# Designing a minibinder for a GCN5-related N-acetyltransferase

The target is a GCN5-related N-acetyltransferase from Vibrio caribbeanicus.

Target sequence: METEIRTFIENDYLTLISWIDNEELNFQWGGPCFTFSLDLDQLWSHYKNSKVPPFILTVSSQPIGYVELVSESDFRFRICRVYIHDGFRGKGLAKKMLMQVIRLARENYRAKVLSLAVFKDNSVAKHCYQSLGFIEKQMIQRTFNEECWDLLMMEKNL

Starting binder: SLAYELAALLNRTLSREQLKEVARFQAELRRAVRRGEPIDLEAFDFSSFTDEQIDLMIDYFKAAFFFPTPEEQERQRRILEALREFARRQ

Predicted structure:
Amino acid sequence: METEIRTFIENDYLTLISWIDNEELNFQWGGPCFTFSLDLDQLWSHYKNSKVPPFILTVSSQPIGYVELVSESDFRFRICRVYIHDGFRGKGLAKKMLMQVIRLARENYRAKVLSLAVFKDNSVAKHCYQSLGFIEKQMIQRTFNEECWDLLMMEKNL
Amino acid sequence: SLAYELAALLNRTLSREQLKEVARFQAELRRAVRRGEPIDLEAFDFSSFTDEQIDLMIDYFKAAFFFPTPEEQERQRRILEALREFARRQ
């Protein structure tokens, strides 16, 4: 399955809103940056000050995934808000998307370290990140709706 | 995909305020269909939309939102028919 990654643009906004279609997904995907329901004002505000534009994964020009690369320092970047459309999960597409993001981070942004967080119970995502060379660093907790969520922080040296 | 092409076309042809109404209705449509709840069409302002823009918006909703059960599909159909009629009368 042939994939390409491209810059997320305003033409993609309605599509992203349509993908992030419930409160749990919005929290897991967006973290503290967004509240449900996702809307245009939130997207406009979020992207106004972004140093690195978000990216869209396409299959035959069809958008099927989303990811952000967030600068934490000149050489340290965080992979955030990873999403693959429901109909395309289980096909290794998250790994293909992340491989292209890792290449972009190294080549276009001179990243030396990539980091990410994965929910403790998301073993599929954890194994995917491990296969890409991410190493477990620490467990942290976040609170949402008075529930405590365990997040595994992972890093990859480039 | 047809859904993405229509979303992109809406973004290029609608004003920012029109797009906000589309995104707002999109969220309410999904909620109403899934929960079997009515939509208050009077809460939305489509008076600035041309008939062509209304048709495009409805085509987008049909393409972008697939619901698995026949009951949900029928609710979507009725809501979109009501939306078309309401928006054209505004």

All structures and binding effects here come from computation, not experiment.

## Around target Leu14

Q: What do p.Tyr60Trp in the binder's third helix and p.Phe66Leu in a loop do?

A: They are predicted to improve binding, and this candidate becomes the working design. Tyr60 only grazes target Leu14 and Ser18, whereas the larger Trp60 rests against Leu14. Position 66 has no lasting contact either way, so covering the hydrophobic leucine is the likelier cause.

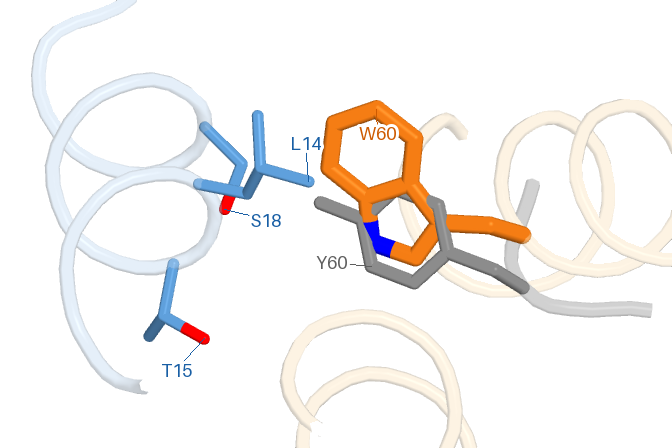
p.Tyr60Trp near target Leu14, Thr15 and Ser18, with the old side chain gray, the new orange and target residues blue. In every panel, a dashed line is a polar contact in that particular model; some don't hold up in repeat predictions, and the text doesn't count them.

Q: How do p.Leu19Tyr and p.Gln26Met in the second helix fare?

A: They are expected to hurt badly and are dropped. Tyr19 presses on target Leu14 and Leu40, which Leu19 only brushes, while position 26 stays in marginal contact. The binder shifts, and its Tyr4 loses hydrogen bonds to target Arg6 and Asp12. The ring may be too bulky here.

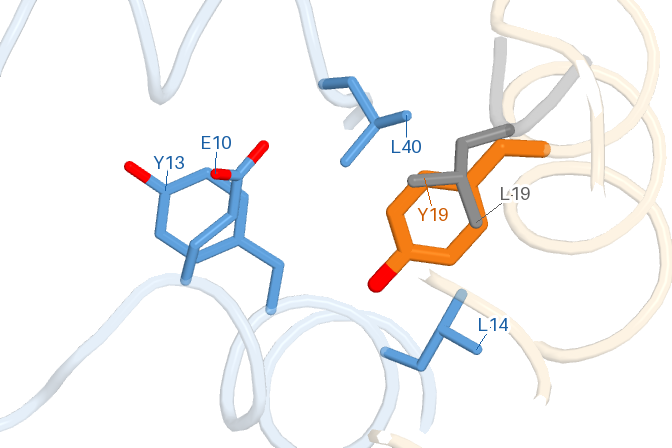
p.Leu19Tyr near target Leu14 and Leu40.

Q: What about p.Leu10Val and p.Arg12Tyr in the first helix?

A: The model finds this candidate far less likely to bind, so the working design stands. Shorter Val10 hardly reaches target Leu14, which Leu10 lies against, and Tyr12 loses Arg12's faint contact with target Asn11. Either change could be responsible.

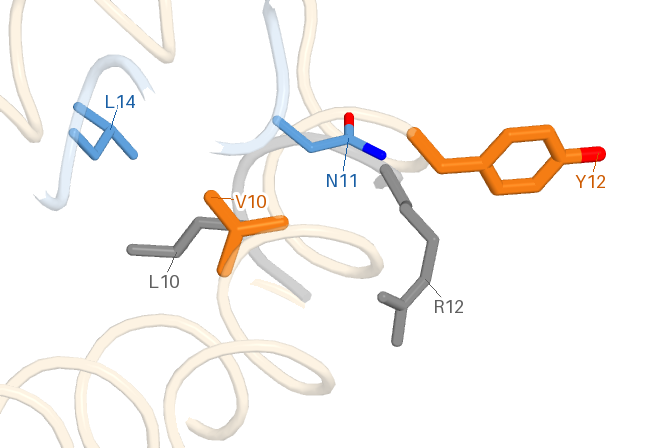
p.Leu10Val and p.Arg12Tyr near target Asn11 and Leu14.

## The binder's helices and the target's Arg6 to Trp44

Q: What happens with p.Gln26Met and p.Arg30Ile in the second helix?

A: The pair is predicted to be harmless but no better, and is not kept. Met26 gains contact with target Ser18. Ile30 still meets target Asp21 but cannot make Arg30's hydrogen bond to the target Ile17 backbone. Since Met26 is tolerated here, Tyr19 looks the likelier problem earlier.

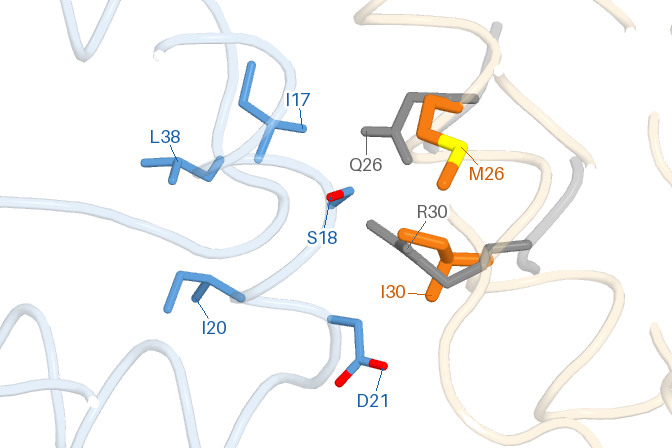
p.Arg30Ile and p.Gln26Met near target Ile17, Ser18 and Asp21.

Q: And p.Tyr4Met, p.Trp60Asp and p.Phe65Ser together?

A: They are predicted to impair binding severely and are discarded. Met4 touches target Arg6 but lacks the hydroxyl for Tyr4's hydrogen bonds. Asp60 lets go of target Leu14, Ser65 leaves target Ser18, and the binder moves. Removing three aromatic rings probably sacrifices too much buried surface.

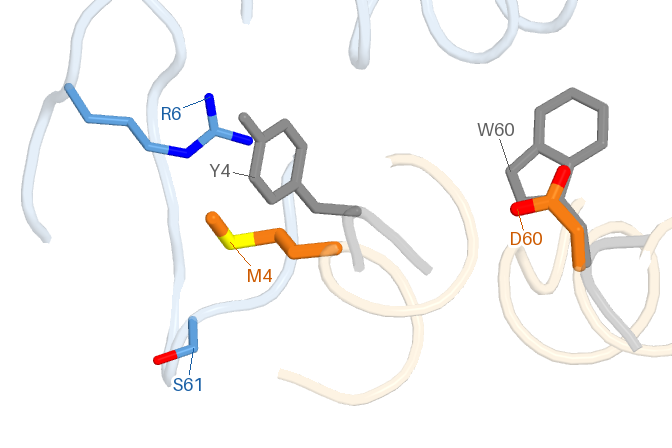
p.Tyr4Met and p.Trp60Asp with target Arg6 and Ser61, the old binder overlaid on the new pose.

Q: What follows from p.Ala7Ile and p.Ala8Asp in the first helix?

A: Binding is expected to suffer, and neither is kept. Ile7 reaches target Leu14 more fully than alanine, and Asp8 turns a simple contact with target Asn11 into a hydrogen bond. Yet binder Tyr4 loses its bonds to target Arg6 and Asp12. Larger side chains may crowd this helix face.

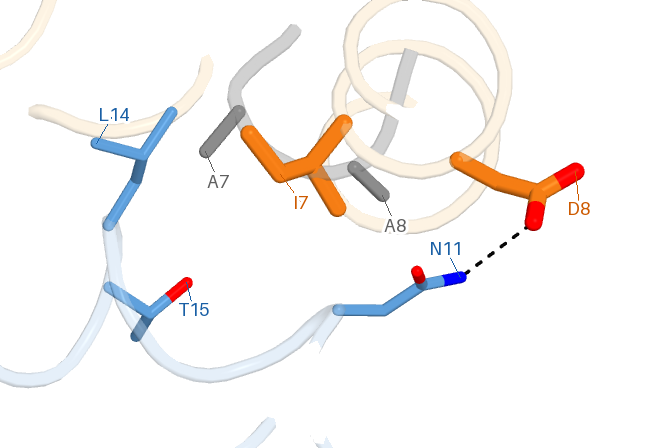
p.Ala7Ile and p.Ala8Asp near target Asn11, Leu14 and Thr15.

Q: How does the binder respond to p.Ala8Glu, p.Arg16Tyr and p.Lys20Glu?

A: It is far less likely to bind, by the model, and all three are rejected. No reliable complex emerges. In the working design, Ala8 meets target Asn11, Arg16 and Lys20 lie against target Trp44, and Lys20 forms a salt bridge with target Asp41. Glu20 could repel that aspartate, though its effect is not isolated.

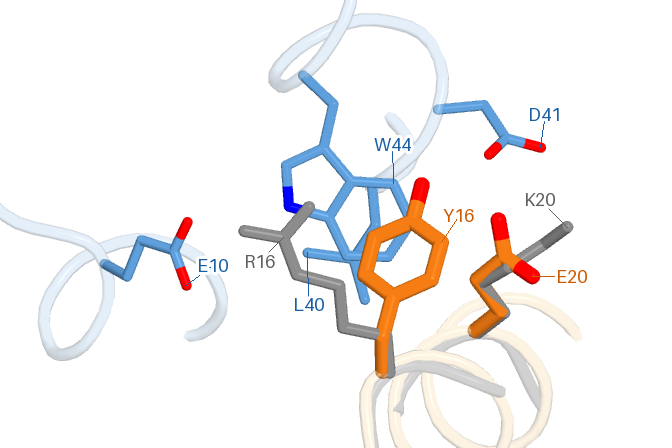
p.Arg16Tyr and p.Lys20Glu near target Asp41 and Trp44, the variant overlaid on the earlier design's pose.

## The second helix and its neighbours

Q: What does p.Ala27Gln do alone?

A: It is predicted to be helpful and joins the working design. Ala27 scarcely reaches target Ser37. Gln27 extends along target Ile17 and hydrogen-bonds to the backbone of target Ile17 and Ile20, suggesting that this site suits a long side chain with a polar tip. The binder resettles and Tyr4 loses its bonds to target Arg6 and Asp12, so those appear dispensable.

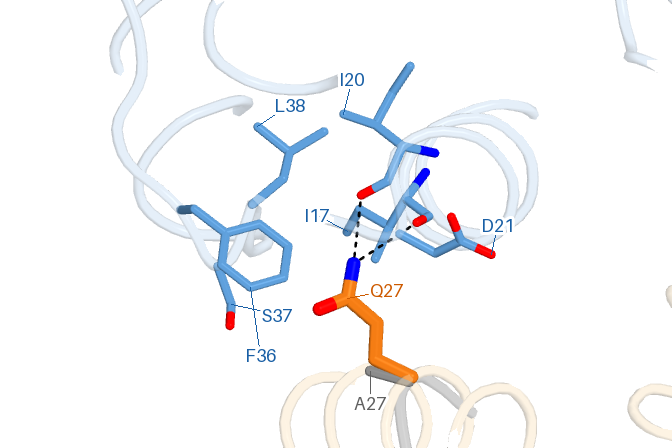
p.Ala27Gln near target Ile17, Ile20 and Ser37, the old binder overlaid on the new pose.

Q: Where do p.Gln26Leu, p.Trp60Leu and p.Phe67Asp lead?

A: They are expected to hurt greatly and are set aside. Leu26 adds target Leu14 to Gln26's contact with target Ser18, but Leu60 only skims the leucine that Trp60 covers. Asp67 gives up Phe67's contacts with target Gly87 and Phe88. The lost rings plausibly outweigh the gain.

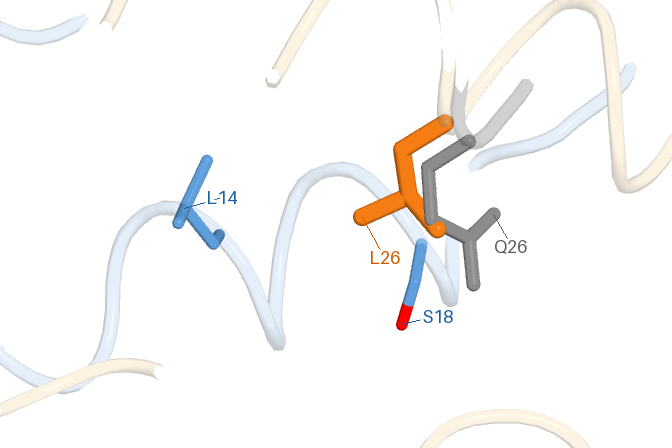
p.Gln26Leu near target Leu14 and Ser18.

Q: What is the effect of p.Arg16Lys, p.Lys20Gln and p.Gln27Tyr?

A: Predicted binding is about level, so the working design stays. Lys16 keeps Arg16's contact with target Trp44 and takes over the salt bridge to target Asp41, while Gln20 hydrogen-bonds to that aspartate and the target Leu40 backbone. Tyr27 preserves Gln27's backbone bonds and also touches target Asp21, Phe36 and Ser37. The positive charge can apparently move one helical turn.

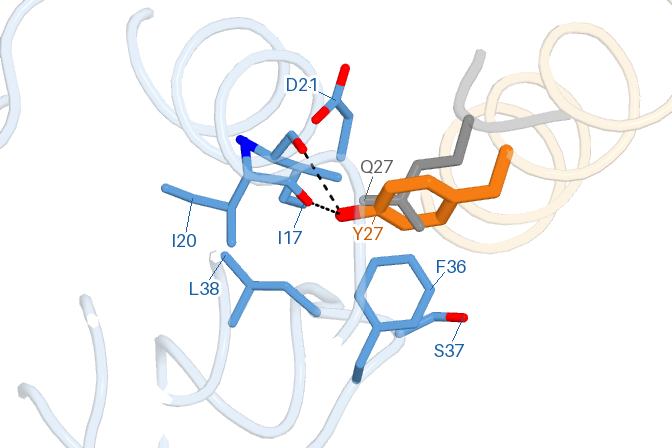
p.Gln27Tyr near target Ile17, Ile20, Asp21, Phe36 and Ser37.

Q: What if p.Gln27Tyr comes with p.Ser1His and p.Leu19Tyr?

A: This candidate is predicted to impair binding sharply and is dropped. The model cannot place it with confidence, so nothing shows what replaces Ser1's contact with target Gln62 or Gln27's bonds. Tyr27 is tolerated in the previous candidate, so suspicion falls again on Tyr19, although His1 is not cleared.

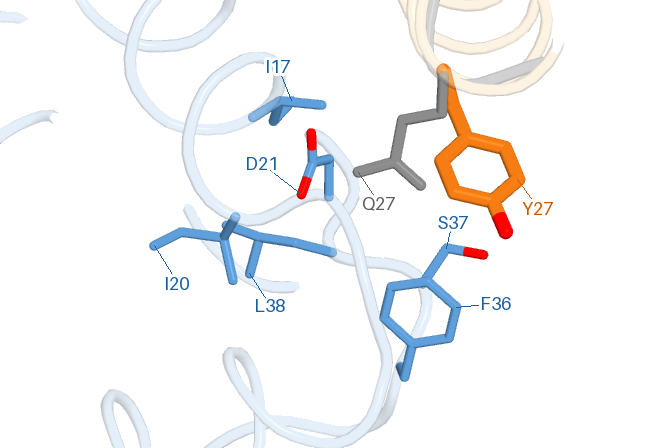
p.Gln27Tyr with target Ile17, Ile20 and Ser37.

## The first helix and target Asn11

Q: What comes of p.Tyr4Thr and p.Asn11Phe?

A: They are expected neither to help nor to hurt, and are not adopted. Phe11 lies against target Glu10, Asn11 and Leu14, all of which the binder's asparagine only brushes. Thr4 gives up Tyr4's contacts with target Asn11 and Asp12. A gain and a loss may be cancelling.

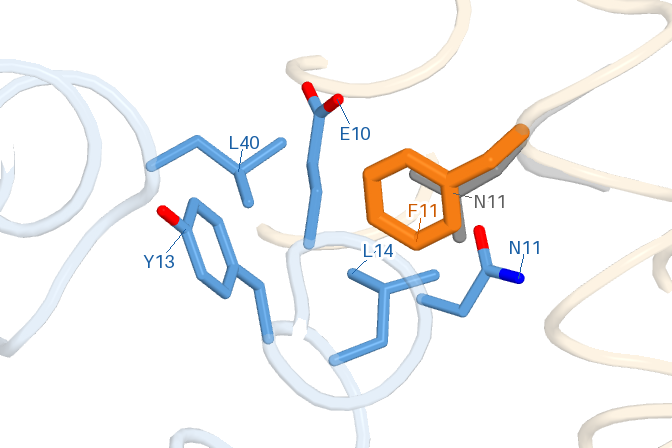
p.Asn11Phe near target Glu10, Asn11 and Leu14.

Q: And p.Asn11Phe with p.Ala7Ser and p.Arg30Ala?

A: The model makes this candidate more likely to bind, and it becomes the working design. Phe11 makes the same contacts, now with Tyr4 present and hydrogen-bonded to target Asn11. Ser7 adds a hydroxyl that bonds to that asparagine's backbone, and Ala30 touches target Asp21 as Arg30 does. No single substitution can take the credit.

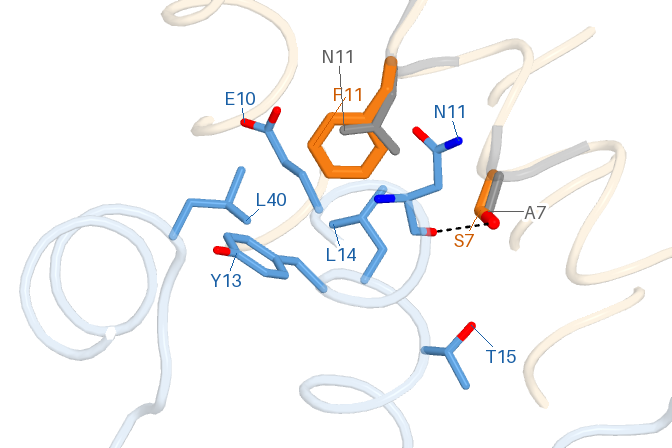
p.Asn11Phe and p.Ala7Ser near target Glu10, Asn11 and Leu14.

Q: How about p.Tyr4Gln and p.Ser7Met?

A: They are predicted to be very harmful and are rejected. Gln4 makes only glancing contacts, losing Tyr4's hold on target Asn11 and Asp12. Met7 touches target Asn11 and Leu14 but forfeits Ser7's hydrogen bond. As with Ile7, bulk may fit poorly here.

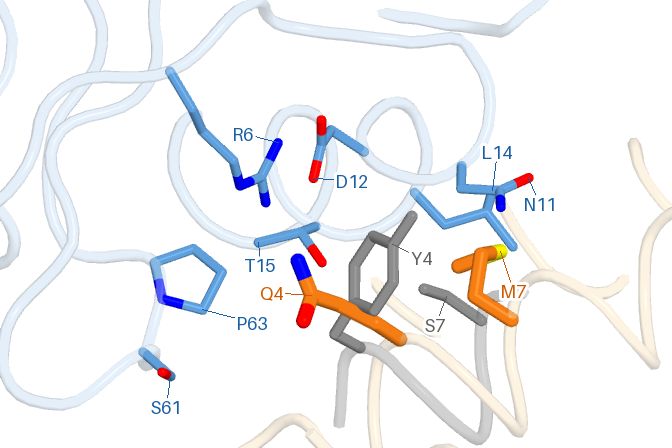
p.Tyr4Gln and p.Ser7Met near target Asn11, Asp12 and Leu14.

Q: What do p.Phe11Ile and p.Arg16Ile do?

A: Both are discarded, as the pair is expected to hurt substantially. The model finds no dependable binding arrangement. Short, branched isoleucines may replace neither Phe11's broad contact around target Leu14 nor Arg16's reach to target Trp44.

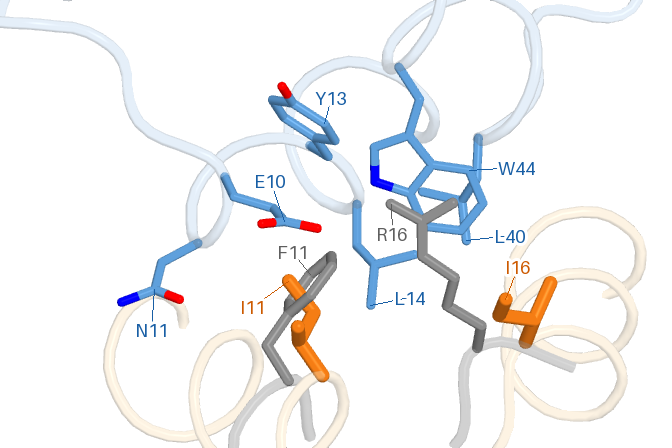
p.Phe11Ile and p.Arg16Ile near target Leu14 and Trp44.

## The whole interface

The best design carries p.Ala7Ser, p.Asn11Phe, p.Ala27Gln, p.Arg30Ala, p.Tyr60Trp and p.Phe66Leu. Its interface is modelled with confidence, and it is predicted to bind far better than the starting binder.

Final binder: SLAYELSALLFRTLSREQLKEVARFQQELARAVRRGEPIDLEAFDFSSFTDEQIDLMIDWFKAAFLFPTPEEQERQRRILEALREFARRQ

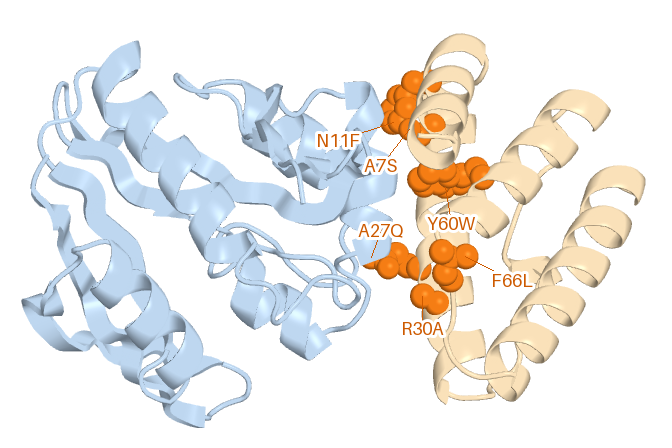
The final complex, with the target pale blue, the binder pale orange and the changed side chains as orange spheres.

The predictions favor aromatic rings at binder positions 11 and 60, covering target Leu14. Around target Asn11, they favor Tyr4 and small residues at 7 and 8, with serine supplying a hydrogen bond at 7. Position 27 suits a long, polar-tipped side chain that reaches the target backbone near Ile20. Beside target Asp41 and Trp44, long side chains at 16 and 20 are favored, at least one of them positive. Binder Arg34 pairs with target Asp21, and Phe65 covers target Ser18.

Though these changes are only tested in combination, the predictions argue against tyrosine at 19, bulk at 7, acidic residues at 8 or 20, and smaller side chains at 60.